The target is a DUF2190 domain-containing protein from Oceanospirillales.

Target sequence: MSIRNDGLIKTFVADGVLQGRRLVTFGTGRMTMRQANAATDALIGVTNQIGSENHGRVDVIVSGITEVSAGASFTKGTVLTSNSEGKVVAATDPTHRIIGIALEDVETDDYAAVLLAQG

Starting nanobody, numbered sequentially rather than by an antibody scheme: QLQLQESGPGLVKPSETLSLTCTVSGGSVGDLFYDWGWIRQPPGKGLEWIGHILFHSFVNYNPSLENRVTISVDTSKNQFSLKLSSVTAADTAVYYCARGDDSYLDDDEFDYRGQGTLVTVSS

All structures and binding outcomes here are computed predictions, not measurements.

## Trial 1: D35Y

The D35Y variant, modelled with the target, is seemingly a much weaker binder than the parent, meaning the best design so far. Asp35 in CDR1 forms a salt bridge with target Arg30. Tyrosine lacks the charge for that pairing, which may explain why the variant has no reliable bound pose.

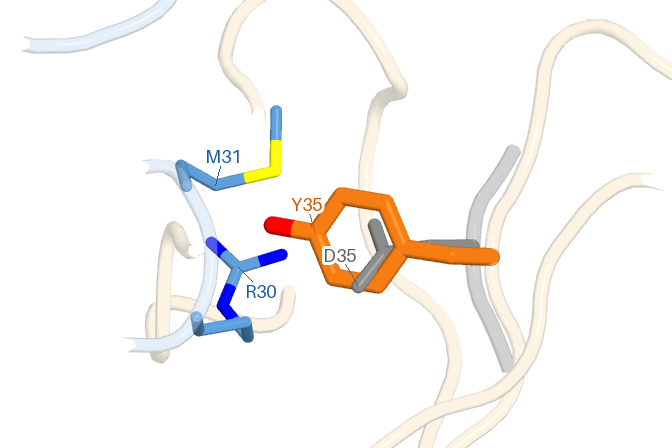
D35Y laid onto the parent's pose, with the old side chain gray, the new one orange, and target Arg30 and Met31 blue. These views use one predicted model apiece and draw its polar contacts as dashes; a bond that most other predictions lack is treated as absent in the text.

## Trial 2: F58W

Scoring places F58W far below the parent in predicted affinity. Phe58 in CDR2 rests against target Phe26, Ile44 and Gln118, and with tryptophan the complex becomes uncertain. The larger ring system is still aromatic, but plausibly too bulky for this mostly hydrophobic patch.

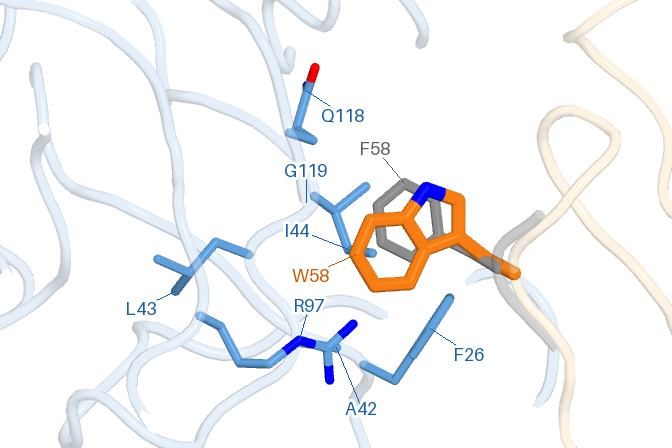
F58W beside target Phe26, Ile44 and Gln118.

## Trial 3: D102Y

With D102Y, predicted affinity is greatly diminished. Asp102 in CDR3 lies against target Lys10 and Thr11, forming a salt bridge with the lysine and a hydrogen bond to the threonine's backbone. The variant cannot be placed with confidence, perhaps because a large neutral ring cannot reproduce these polar interactions.

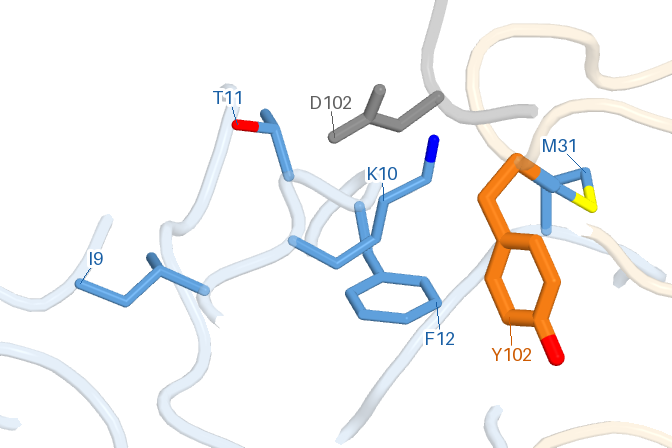
D102Y beside target Lys10 and Thr11.

## Trial 4: F55L+F58L

Modelled in complex, F55L+F58L appears to bind far more weakly. In the parent, Phe55 covers target Leu8, Lys10 and Val62, while Phe58 occupies the patch around target Phe26. Trading both rings for leucines leaves no dependable pose, and this trial alone cannot divide the blame.

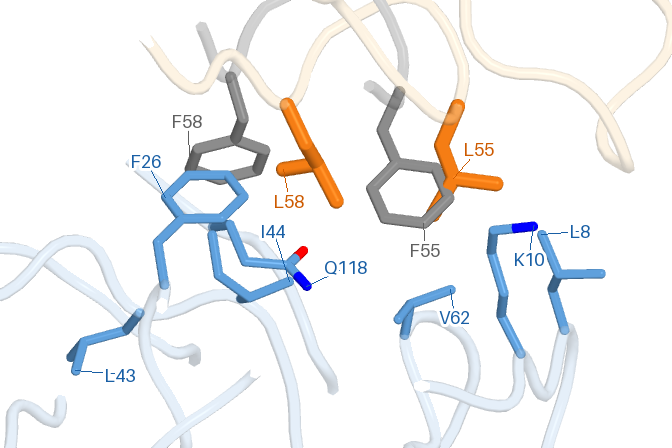
F55L+F58L among target Leu8, Lys10, Phe26, Ile44 and Val62.

## Trial 5: F58L

The prediction puts F58L alone far below the parent. Its pose is also unresolved, so this replacement is damaging even with Phe55 intact. Leucine is hydrophobic, but probably cannot match the broad, flat face that phenylalanine offers target Phe26, Ile44 and Gln118.

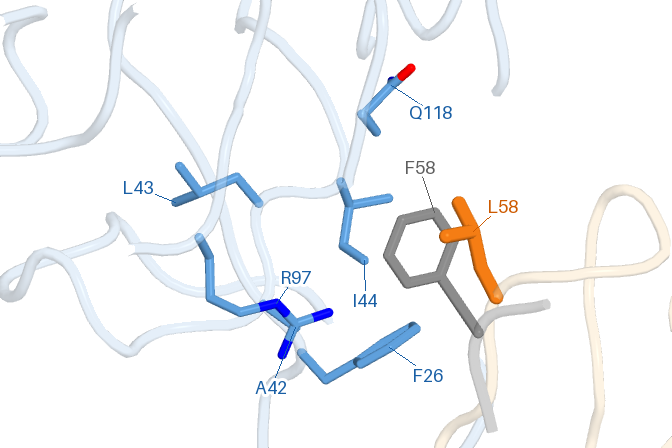
F58L near target Phe26, Ile44 and Gln118.

## Trial 6: F33Y+V59T

With F33Y+V59T, predicted affinity improves, and both replacements are carried forward. Tyr33 in CDR1 keeps the hydrogen bond from its backbone to target Lys10, and Thr59 in CDR2 only grazes target Phe26, as valine did. Elsewhere, binder Asp107 gains contact with target Gly29. These small differences do not clearly explain the gain, and neither replacement can be credited alone.

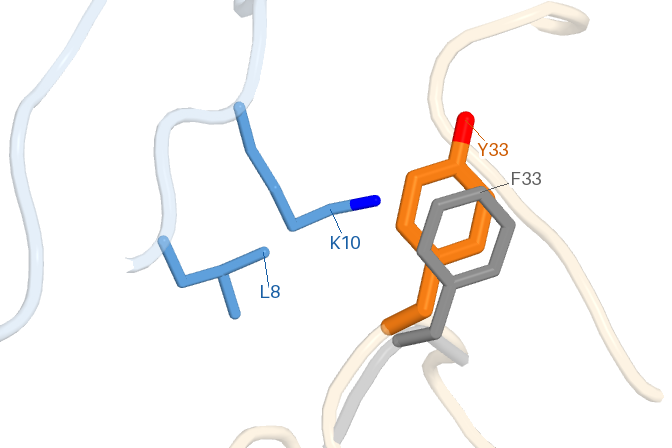
F33Y near target Leu8 and Lys10.

## Trial 7: F58L+D101G

The modelled F58L+D101G variant looks a much weaker binder than the new parent. There, Phe58 contacts target Phe26, Ala42, Ile44 and Gln118, whereas Asp101 in CDR3 merely brushes target Lys10, Arg30 and Met31. No convincing complex emerges. F58L could account for that by itself, leaving the effect of glycine unknown.

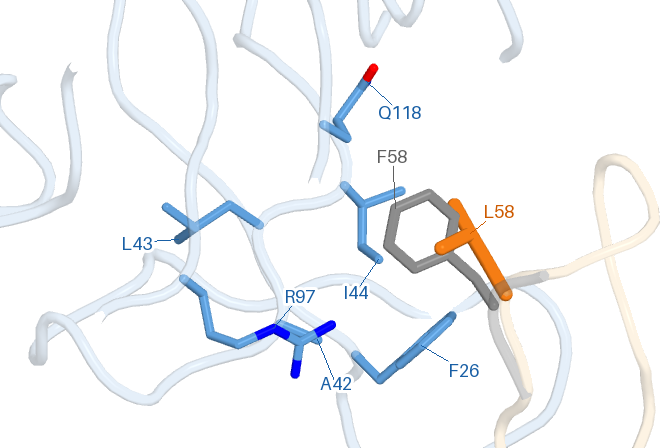
F58L with target Phe26, Ala42, Ile44 and Gln118.

## Trial 8: N60F

N60F ranks far below the parent in computed binding. Asn60 in CDR2 leans on target Phe26 and hydrogen-bonds to the backbone of target Gly29. A phenylalanine side chain cannot make that bond and may crowd the target loop, consistent with the variant's uncertain placement.

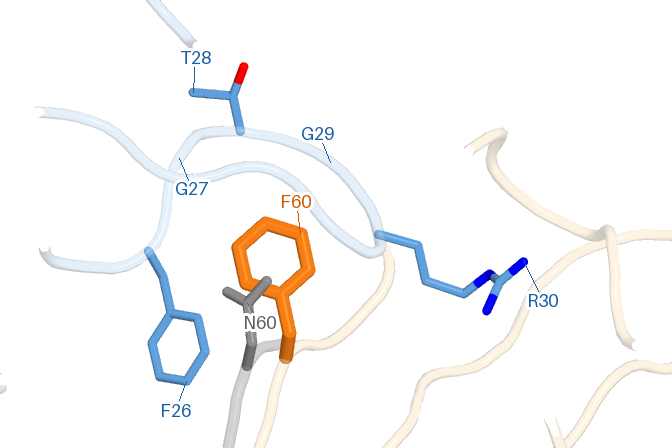
N60F beside the target loop from Phe26 to Arg30.

## Trial 9: D106G

For D106G, predicted affinity is improved, and the variant becomes the parent. Asp106 in CDR3 had only marginal contact with target Arg30 in the previous parent, whereas Gly106 hydrogen-bonds to it through its own backbone. Glycine's flexibility may help the loop adopt this geometry, although binder Asp107 loses its packing against target Gly29.

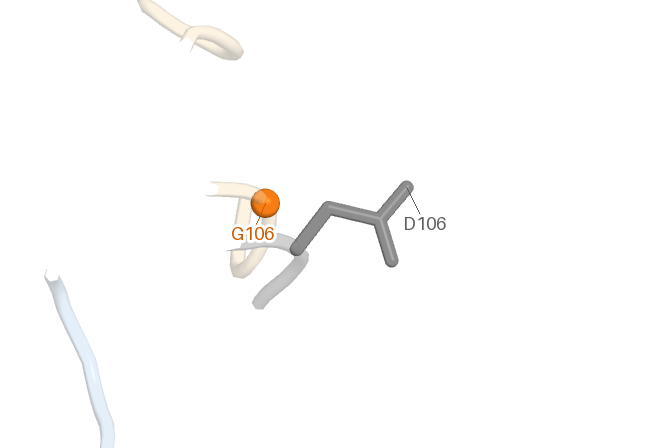
D106G, with no target residue close enough to be drawn.

## Trial 10: H56L

The H56L variant is seemingly a stronger binder in the model, and the replacement is kept. Neither histidine nor leucine at this CDR2 position has persistent contact with the target, so the contacts do not explain the result. An indirect effect on the loop carrying binder Phe55 and Phe58 is possible.

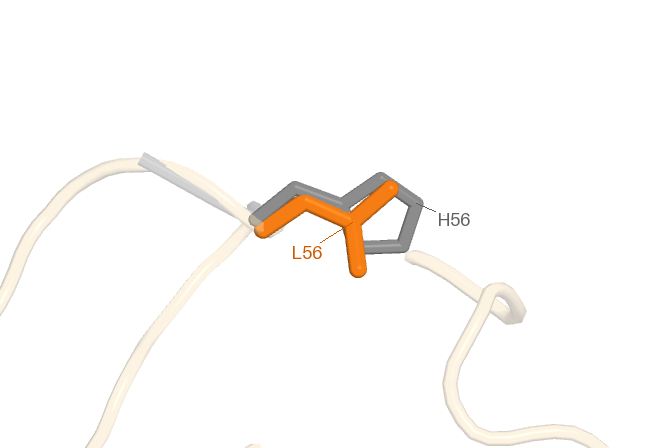
H56L, with no target residue within drawing range.

## Trial 11: F58L+N60E

Scoring places F58L+N60E far below the parent in predicted binding. The parent's Phe58 meets target Phe26, Ala42, Leu43, Ile44 and Gln118, and its Asn60 bonds to the backbone of target Gly29. Changing both yields no trustworthy pose. Since F58L is harmful alone, the contribution of glutamate remains open.

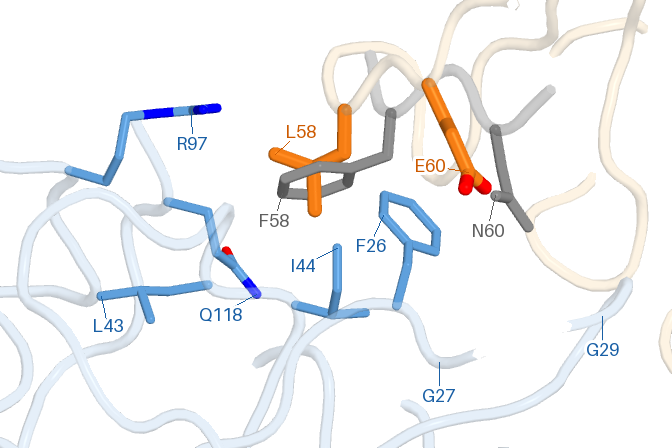
F58L+N60E near target Phe26, Gly29, Ile44 and Gln118.

## Trial 12: F58N

With F58N, expected affinity falls sharply. A small polar amide replaces the ring that sat against target Phe26, Ala42, Leu43, Ile44 and Gln118, and the binding geometry becomes unclear. Asparagine probably offers too little nonpolar surface for this site.

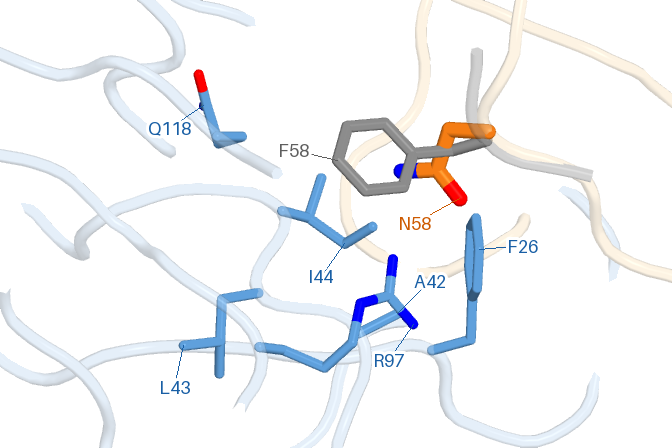
F58N laid onto the parent's pose, near target Phe26, Leu43 and Ile44.

## Trial 13: N60F+F110V

Modelled with the target, N60F+F110V seems a far weaker binder. It removes both the Asn60 amide that bonds to target Gly29 and the CDR3 ring of Phe110 that lies against target Arg30. The complex is poorly defined, as with N60F alone, so the trial says little about valine.

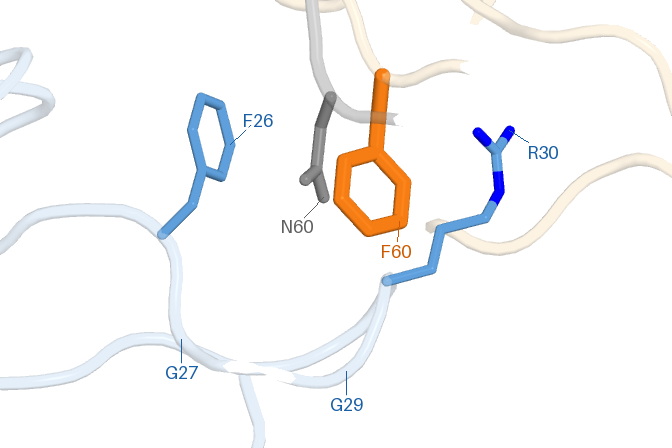
N60F near target Phe26, Gly29 and Arg30.

## Trial 14: D101S+D102E

D101S+D102E ranks below the parent in predicted affinity. Ser101 remains peripheral. Glu102 keeps the packing against target Lys10 and Thr11 and the bond to the Thr11 backbone, but loses the salt bridge to Lys10. It adds a hydrogen bond to Thr11, and binder Phe55 gains contact with target Phe12. Glutamate's extra length may misplace the charge, though the two replacements are not tested separately.

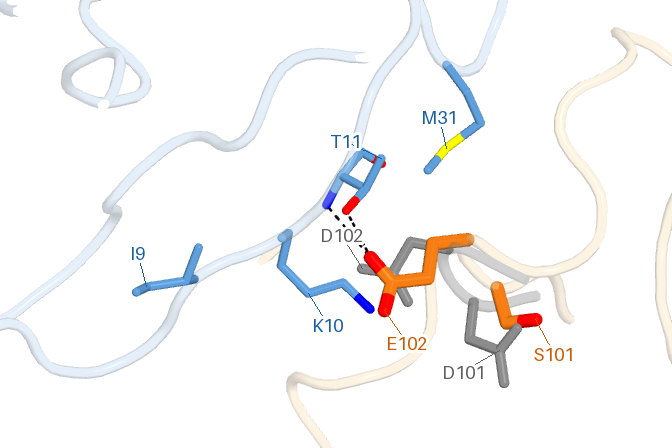
D101S+D102E beside target Lys10, Thr11 and Met31.

## Trial 15: L32P+F58I

For L32P+F58I, computed affinity is much diminished. Leu32 in CDR1 skims target Leu8, and Pro32 only skims Leu8 and Lys10. Ile58 retains target Phe26 but loses the rest of the phenylalanine's patch, while binder Asp102 loses its packing and salt bridge with target Lys10. Either replacement could contribute, although the shrunken contact at position 58 fits the earlier trials.

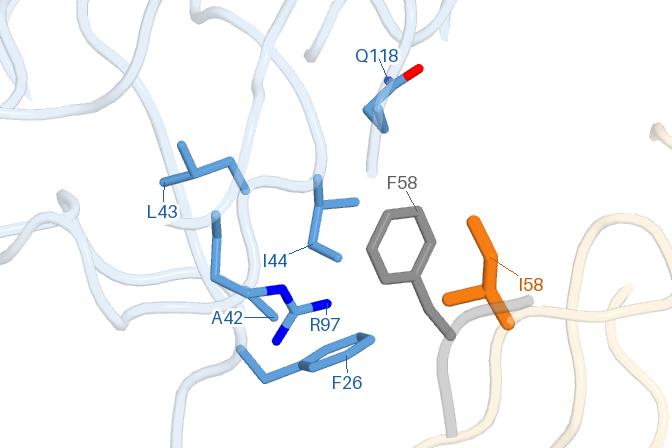
F58I near target Phe26, Ala42, Leu43, Ile44 and Gln118.

## Trial 16: D107Y

The D107Y variant, as modelled, appears to bind much more weakly. Asp107 in CDR3 hydrogen-bonds to the backbone of target Arg30, whereas Tyr107 rests against target Gly29 instead. Contact with a glycine is probably poor compensation for a directed polar bond.

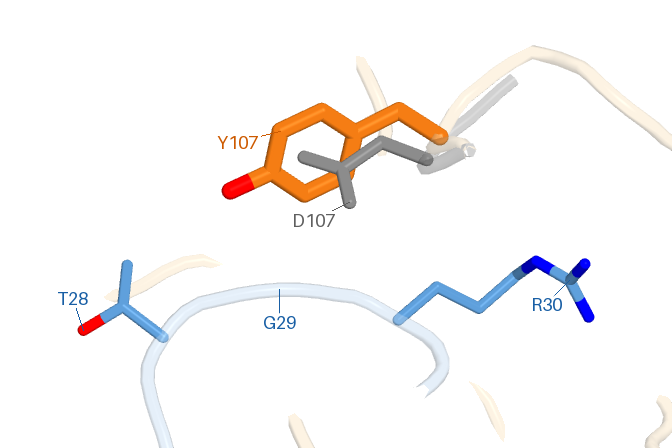
D107Y beside target Thr28, Gly29 and Arg30.

## The final design

The best design overall carries F33Y+H56L+V59T+D106G. It is predicted to bind far better than the starting nanobody, with a confidently modelled interface.

Final sequence: QLQLQESGPGLVKPSETLSLTCTVSGGSVGDLYYDWGWIRQPPGKGLEWIGHILFLSFTNYNPSLENRVTISVDTSKNQFSLKLSSVTAADTAVYYCARGDDSYLGDDEFDYRGQGTLVTVSS

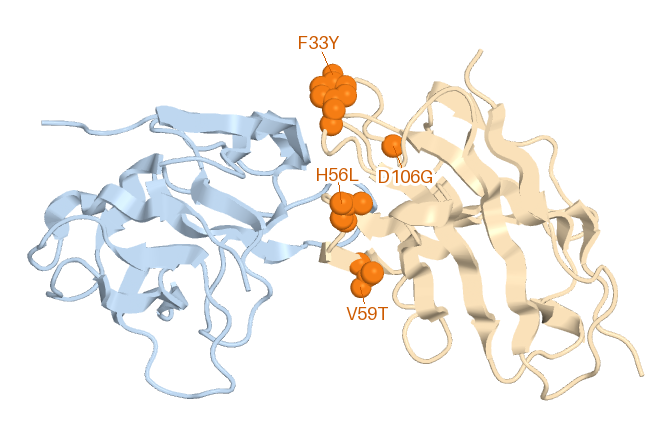
The final complex, with the target pale blue, the binder pale orange, and side chains that differ from the start as orange spheres.

## What this target wants

The predictions favor hydrophobic CDR2 side chains over the target's nonpolar surface. Binder Leu54 meets target Phe12 and Phe26, binder Phe55 covers target Leu8, Lys10 and Val62, and binder Phe58 fills the patch around target Phe26 and Ile44. Position 58 favors phenylalanine, since every variant with a larger, aliphatic or polar residue there fares far worse. Nearby, binder Asn60 supplies a small amide for the target's Gly29 backbone.

They also favor short acidic side chains at the target's positive charges, pairing binder Asp35 with Arg30 and binder Asp102 with Lys10. Target Arg30 is a hub: binder Trp49, His52 and Phe110 flank it, His52 and Asp107 bond to its backbone, and the backbones of Tyr104, Gly106 and Glu109 bond to it too. Binder Leu105 adds packing against target Thr11, Val13 and Met31.

The predicted gains come from positions whose side chains have little direct contact with the target, including a flexible glycine at 106. The predictions therefore favor varying the periphery while keeping Phe58 and avoiding bulky aromatics at the binder's polar positions 35, 60, 102 and 107.